User: How does this 81-residue minibinder sit on its target, a cyclase family protein from Actinomycetota?

Target: MTRVVDLTQPLGPATPGWPGEAPLAATVRWTVAADGAYGRRLDLPEHLGTHFDAPAHFAADGATVEAIAADRLVVPARVIDIAARCADDPDAVLTADDVEAHEAEHGPLPVGAALLARTGWDRHLGDPARYVGDLRFPGFGADAAALAVARGLAGIGIDTLSVDRGTDAAFPVHRTALPAGLWQLEGLVGLDALPPSGTTLVVGVPPVVAASGFPARVLALLPG

Starting design: MPPAYDDEELEERLKDELGFGSFDAKRFVNVFKSQRRSKGLSNEDALDVLMEQQKEYLKNNKGISDEEYEEIRERLRRFVR

Here is the predicted structure of the unmutated complex.
């Protein structure tokens, strides 16, 4: 019996984005009352809300979104919870030691799996200024990203605006994971509902041709 | 404390001194401002934090020597003062 957890934040004009980026804009084209159907056109950055980063985002020869094989989008997920650390320190990172401790307790990270960092930062989504936090929010450490590559993971994910800690302006995680062919999920929610092991992750990213990333509906499947 | 330069001036200086494109320069400036606002660092101390983050990347990917790095850091420290 499969239980489904939706790891996706609402996507709309209020969705928090990077400083200086225009928000999602929507133009109503039709309404049911006037036109017989409801429809809008959307203008949005490729990297907004709960979204997928393809290797092309940071690697010139990296795969774009539509080139990611579907079997890399339905994968085992491991969850490492650092929320207690992040509650006291917005500059906290998930470290290689955290990964090794997880492996000691729950077994090696499987090749092709996703590693998800739960920081608990999604609790701030009701206050976008606090969620962005003047670019002070947790991330992965560069050492943890290097381990994700060494373990042959499909990707990494986090419940903050970025897999890189907000204050890490040099993008060490993006520059490690994406050129190595891993994908990334940013802006996840609801990771508190997931166990450390036993989850199947479904990354519902549309295969937008030539895209460096795109918003995705991300679902976790748990044993019943 | 307002800086003696605007964000665009610092961005252009970073492009010139460090070989940054617009993406990297904007991220640097935004984090630099955060260090000043949220951590209360002086202009020079915030600059030093950001430059230390960049050091390995610059040496390994932009070919900047230790000497060039220190010369650039000192010029940028004067600029943001």
């Amino acid at each position: 019996m499969t239980r489904v957890v939706d790891l996706t934040q609402p996507l709309g004009p209020a969705t928090p984005g990077w400083p200086g980026e225009a928000p999602l804009a929507a133009t109503v084209r039709w309404t049911v009352a006037a036109d017989g159907a409801y429809g809008r056109r959307l203008d949005l950055p490729e990297h907004l809300g709960t979204h997928f980063d393809a290797p092309a985002h940071f690697a010139a020869d990296g795969a774009t979104v539509e080139a990611i094989a579907a079997d890399r989008l339905v994968v085992p997920a491991r969850v490492i919870d650092i929320a207690a650390r992040c509650a006291d320190d917005p500059d906290a990172v998930l470290t290689a030691d955290d990964v090794e401790a997880h492996e000691a307790e729950h077994g090696p990270l499987p090749v092709g799996a996703a590693l998800l960092a739960r920081t608990g930062w999604d609790r701030h989504l009701g206050d976008p200024a606090r969620y962005v936090g003047d670019l002070r929010f947790p991330g992965f450490g560069a050492d943890a990203a290097a381990l994700a590559v060494a373990r042959g993971l499909a990707g990494i994910g986090i419940d903050t605006l970025s897999v890189d800690r907000g204050t890490d302006a040099a993008f060490p995680v993006h520059r490690t994971a994406l050129p190595a062919g891993l994908w990334q999920l940013e802006g996840l929610v609801g990771l508190d509902a997931l166990p450390p092991s036993g989850t199947t992750l479904v990354v519902g990213v549309p295969p937008v041709v030539a895209a460096s990333g795109f918003p995705a509906r991300v679902l976790a499947l748990l044993p019943g | 404390m307002p800086p003696a330069y605007d964000d665009e001036e610092l961005e252009e200086r970073l492009k010139d001194e460090l070989g940054f494109g617009s993406f990297d320069a904007k991220r640097f400036v935004n984090v630099f401002k955060s260090q000043r606002r949220s951590k209360g660092l002086s202009n020079e101390d915030a600059l030093d934090v950001l430059m230390e983050q960049q050091k390995e990347y610059l040496k390994n990917n932009k070919g900047i020597s230790d000497e060039e790095y220190e010369e650039i850091r000192e010029r940028l420290r004067r600029f943001v003062r």

Expert: Every structure here, and every rise, fall or unchanged result, is computed rather than measured. On the binder's second helix, Phe23 and Arg27 cover an aromatic patch of target Trp18, Phe58 and Phe171. Binder Asp24, Arg37 and Lys39 form salt bridges. Binder Val31 and third-helix Gln53 and Gln54 meet the target loop spanning Thr167 to Ala170.

User: What do the replacements F23M, D24W, R27Y and L50I do?

Expert: Phe23 and Arg27 cover the aromatic patch, Asp24 pairs with target Arg175, and Leu50 grazes target Ala169. Computed binding goes down sharply. No reliable pose emerges, perhaps because several neighboring contacts change together.

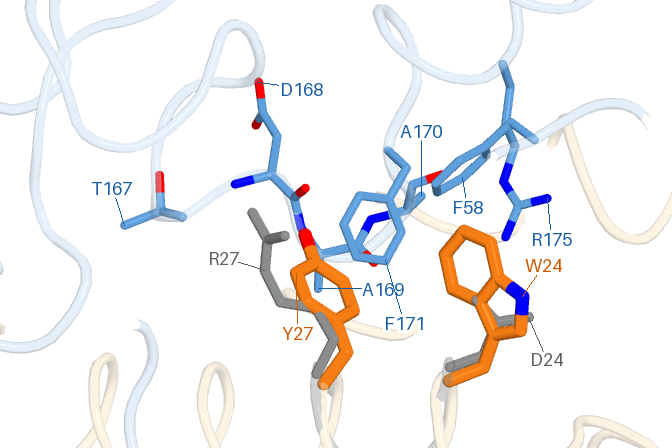
R27Y and D24W overlaid on the earlier pose near target Phe171 and Arg175, with old side chains gray, new ones orange and target residues blue. In every panel, a dashed line is a polar contact in that particular model; the description keeps to bonds found in a majority of the models.

User: What about F28T, R37I, K39M and Y57H?

Expert: Phe28 brushes target Ala169, Arg37 and Lys39 pair with target Asp134 and Asp91, and Tyr57 rests on target Arg175. Computed binding falls steeply, leaving no dependable placement. Removing two salt bridges may contribute.

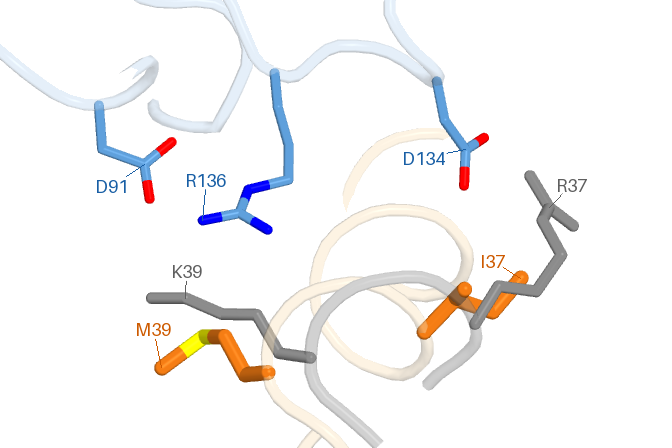
K39M and R37I overlaid on the earlier pose near target Asp91, Asp134 and Arg136.

User: And R27S, N30H, S34H and Q53T?

Expert: Arg27, Ser34 and Gln53 all hydrogen-bond to the target's backbone, while Asn30 skims target Pro19 and Leu135. Computed binding goes far down. The pose is uncertain, plausibly because such bonds depend on side-chain reach.

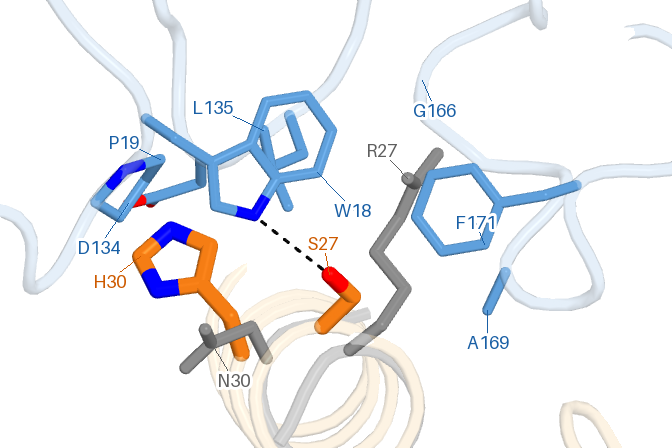
R27S and N30H near target Trp18, Pro19 and Phe171.

User: How does F23Y with V31S fare?

Expert: Phe23 lies against target Phe58 and Phe171, and Val31 against target Thr167 and Ala169. This round sends computed binding down heavily, without a settled pose. Both replacements add hydroxyls where nonpolar surfaces may fit better.

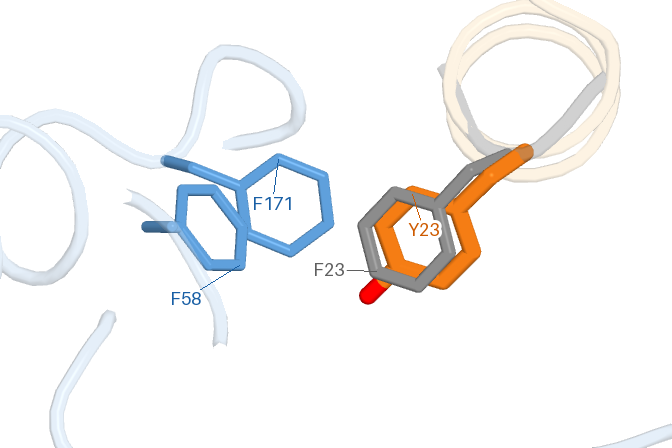
F23Y overlaid on the earlier pose beside target Phe58 and Phe171.

User: And F23K with N30S?

Expert: Phe23 sits on the aromatic patch, and Asn30 only just reaches the target. Computed binding drops sharply, and the binder cannot be placed reliably. A charge among aromatic rings is probably costly.

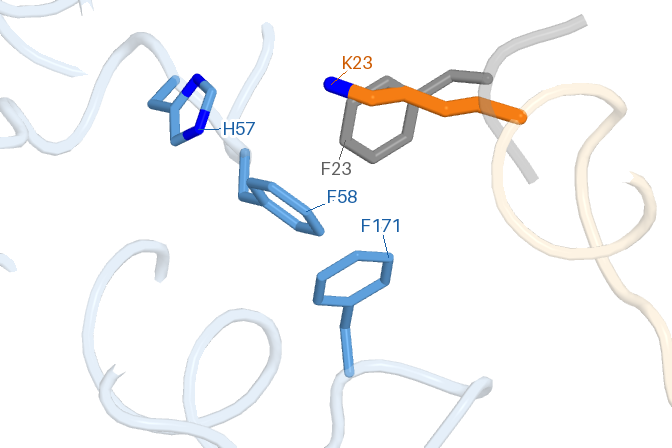
F23K near target His57, Phe58 and Phe171.

User: What happens with N30R and V31A?

Expert: Asn30 lies at the interface's edge, while Val31 presses against the target's Thr167 loop. Computed binding again goes far down, with no trustworthy pose. Alanine may be too small, or arginine too bulky. The starting design remains the baseline.

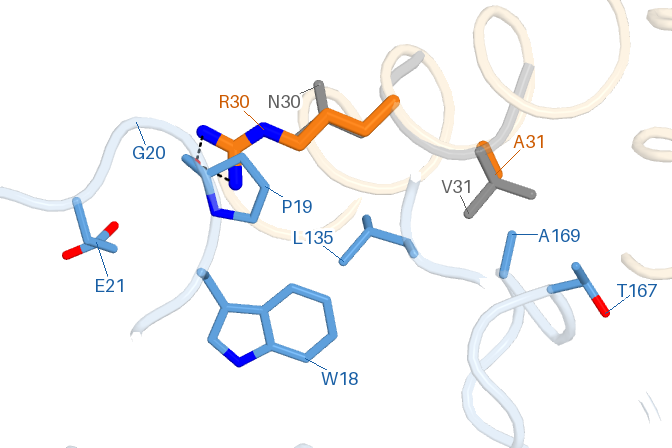
V31A and N30R near target Pro19, Leu135, Thr167 and Ala169.

User: What about N30Q and N43P?

Expert: Asn30 grazes target Pro19 and Leu135, and Asn43 has no lasting target contact. Computed binding goes up, and both replacements enter the baseline. Gln30 hydrogen-bonds to the backbone of target Pro19, probably thanks to its extra length, although binder Arg27, Ser38 and Lys39 lose some contact. Pro43 stays off the target but might stabilize its helix, so credit cannot be assigned.

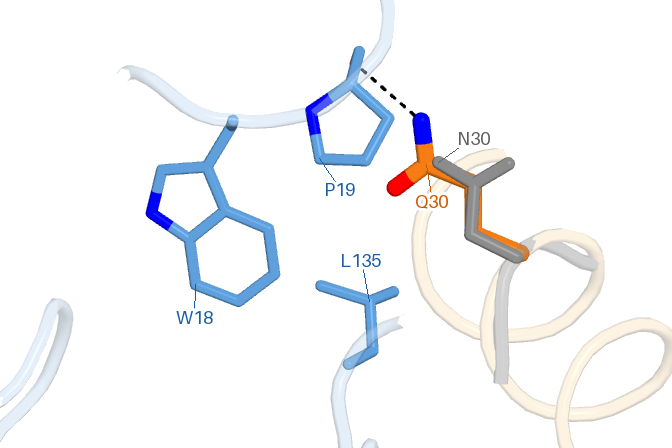
N30Q near target Trp18, Pro19 and Leu135.

User: And R27K with K39Q?

Expert: Arg27 leans on target Trp18 and Phe171. Lys39 pairs with target Asp91 but lies near the target's positive Arg136. Computed binding holds about level, so the baseline stays. Lys27 keeps the aromatic contacts, while Gln39 hardly reaches either partner. Losing an attraction and a repulsion may cancel out.

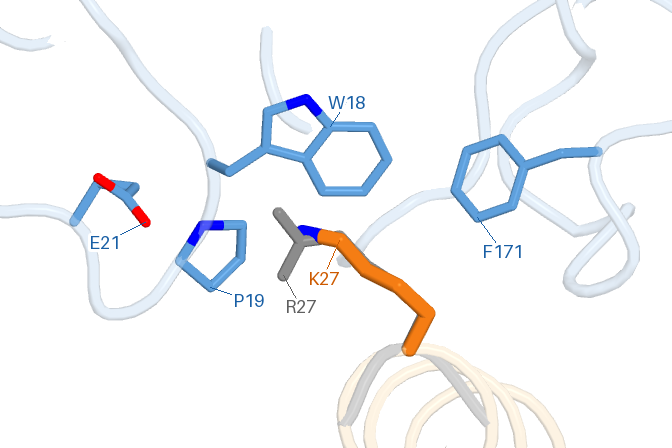
R27K beside target Trp18 and Phe171.

User: What do F23I, D24E, S38W and Q54E do?

Expert: Phe23 meets the aromatic patch, while Asp24, Ser38 and Gln54 touch target Arg175, Arg136 and Ala170, respectively. Computed binding goes down steeply. Glu24 keeps the salt bridge, and Trp38 and Glu54 add hydrogen bonds to target Asp134 and Ala170. However, Ile23 loses the patch and binder Gln53 loses part of its hold, which likely outweighs those gains.

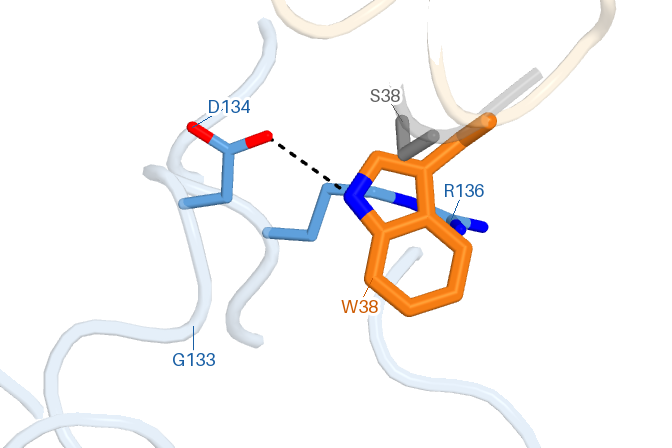
S38W near target Asp134 and Arg136.

User: How about D24E with K26R?

Expert: Asp24 pairs with target Arg175, and Lys26 makes no consistent contact. Computed binding goes up, making this the new baseline. Glu24 now only brushes target Arg175, and Arg26 grazes target Glu21, so the contacts do not explain the gain.

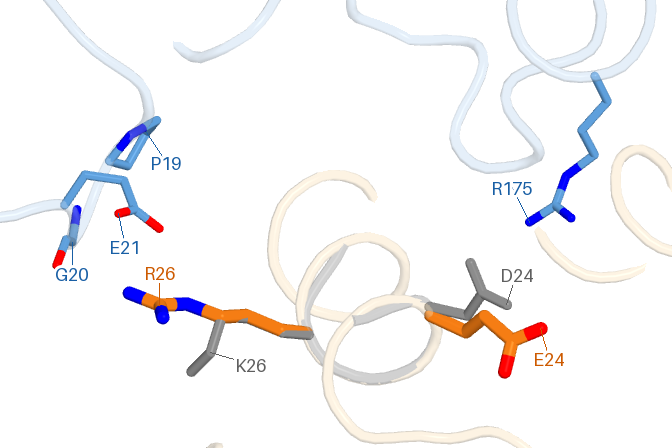
D24E and K26R near target Glu21 and Arg175.

User: And E24D with Q53Y?

Expert: Glu24 skims target Arg175. Gln53 hydrogen-bonds to the backbone of target Thr167 and Ala169 and rests on target Asp168. There is a large drop in computed binding. Asp24 restores the salt bridge and binder Arg26 bonds to target Pro19, but Tyr53 merely leans on target Thr167. Losing glutamine's backbone bonds is a likely cause.

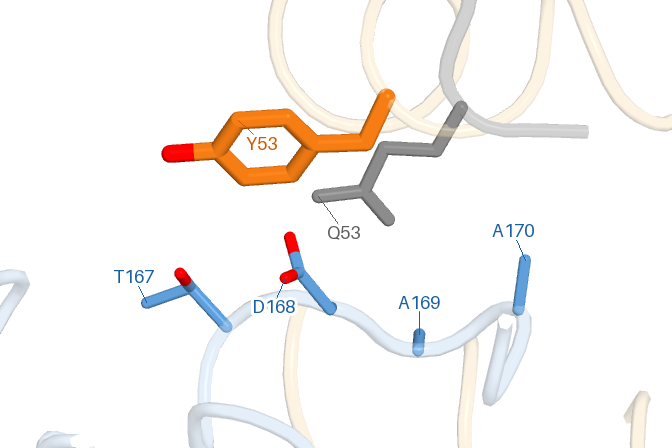
Q53Y beside target Thr167, Asp168 and Ala169.

User: What comes of R27Q and Q30S?

Expert: Arg27 lies on target Trp18 and Phe171, and Gln30 bonds to target Pro19. Computed binding goes down. Gln27 keeps both contacts and adds a hydrogen bond to that tryptophan, but Ser30 only grazes target Leu135. Serine seems too short for the backbone bond.

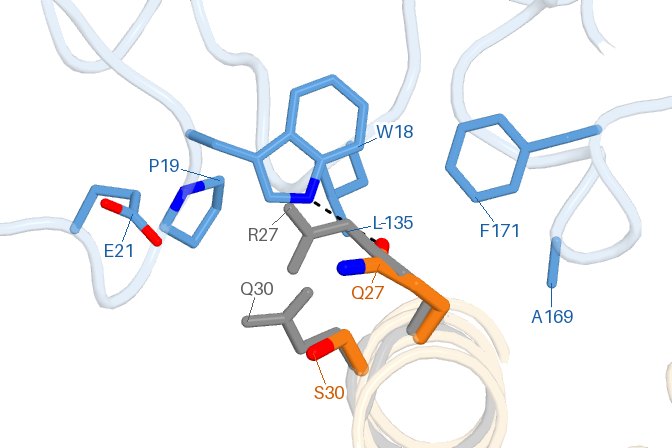
R27Q and Q30S near target Trp18, Pro19, Leu135 and Phe171.

User: What about Q35F, K39Q, Y57F and Y69H?

Expert: Gln35 brushes target Thr167, Lys39 sits by target Asp91 and Arg136, Tyr57 rests on target Arg175, and Tyr69 has no stable contact. Computed binding goes up, and all four join the baseline. Phe35 settles against target Thr167, Gln39 against target Arg136, and Phe57 keeps tyrosine's contact. Binder Ser38 trades target Arg136 for a hydrogen bond to target Asp134. Added packing and reduced repulsion may both help.

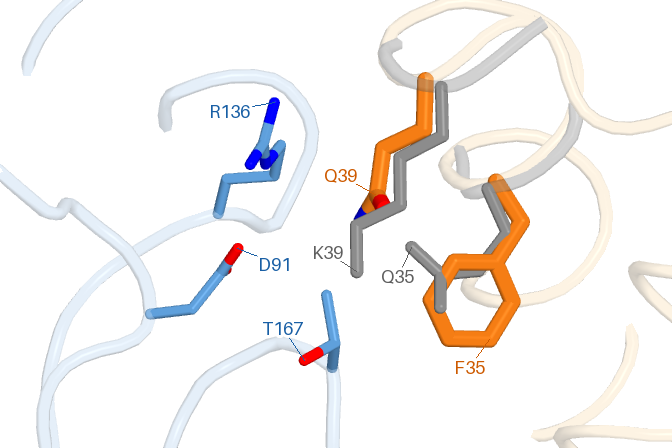
K39Q and Q35F near target Asp91, Arg136 and Thr167.

User: And E24Q, S34R, Q54L and F57Q?

Expert: In this baseline Glu24 forms a salt bridge with target Arg175, which Phe57 also touches. Ser34 bonds to the backbone of target Asp134, and Gln54 meets target Ala170. Computed binding plunges, and no convincing pose remains. Arg34 may crowd the target while the hold on its Arg175 weakens.

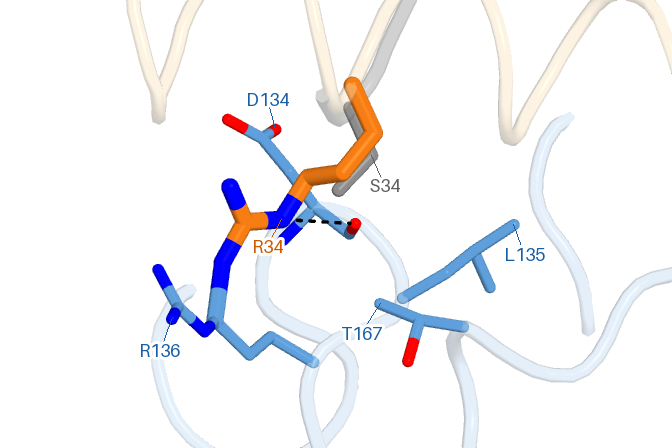
S34R near target Asp134, Leu135 and Arg136.

User: How does R27K with F32V fare?

Expert: Arg27 covers target Trp18 and Phe171, while Phe32 has no persistent target contact. Computed binding goes down. Lys27 keeps both contacts and Val32 makes none, so the interface offers little explanation. Since R27K appears in an earlier neutral round, the smaller Val32 may be loosening the binder's own core.

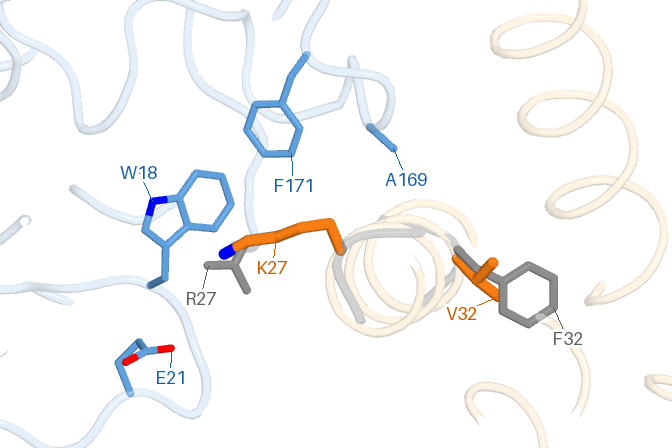
R27K and F32V with target Trp18, Ala169 and Phe171.

User: And K15M with N61D?

Expert: Neither Lys15 nor Asn61 steadily touches the target. Computed binding is essentially unchanged, and the baseline stays. The new residues also lack contacts, which probably explains the indifference.

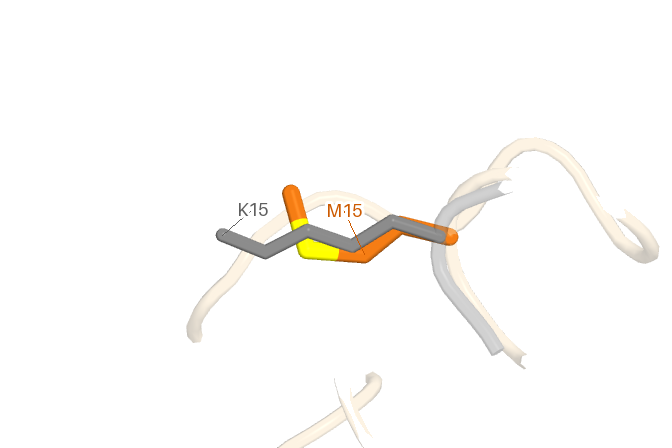
K15M, with no target residue close enough to draw.

User: Which design is best overall?

Expert: The baseline carrying D24E, K26R, N30Q, Q35F, K39Q, N43P, Y57F and Y69H, whose computed binding is far above the start and whose interface is confidently predicted.

Final design: MPPAYDDEELEERLKDELGFGSFEARRFVQVFKSFRRSQGLSPEDALDVLMEQQKEFLKNNKGISDEEHEEIRERLRRFVR

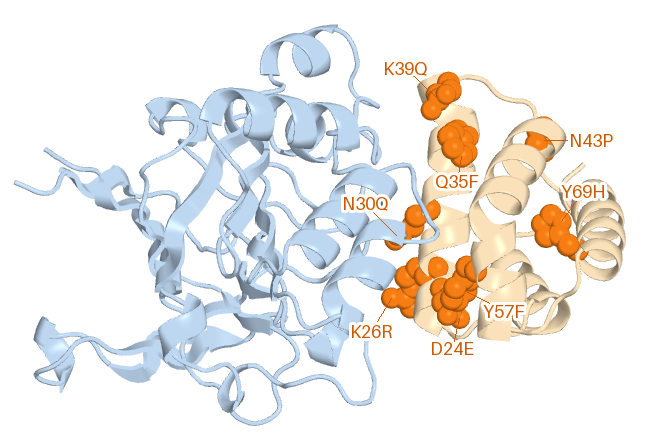
The final complex, with the target pale blue, the binder pale orange and side chains that differ from the start as orange spheres.

User: What does this target want from a binder?

Expert: Every round combines replacements, so individual preferences are inferences. The predictions favor phenylalanine at binder position 23 and a long side chain such as arginine at 27 against the aromatic patch. They favor nonpolar Val31 and Phe35 against the target's Thr167 loop. Exposed target backbone suits polar groups of matching reach: binder Gln30 for target Pro19, Ser34 for target Asp134, and Gln53 for target Thr167 and Ala169.

Around these, the favored design offers acidic Glu24 and aromatic Phe57 to target Arg175, Arg37 and Ser38 to target Asp134, and neutral Gln39 to target Arg136. The predictions argue against replacing binder Phe23, shrinking Val31 or Gln30, putting bulk at position 34, or giving up Gln53's backbone bonds, even when new hydrogen bonds appear elsewhere.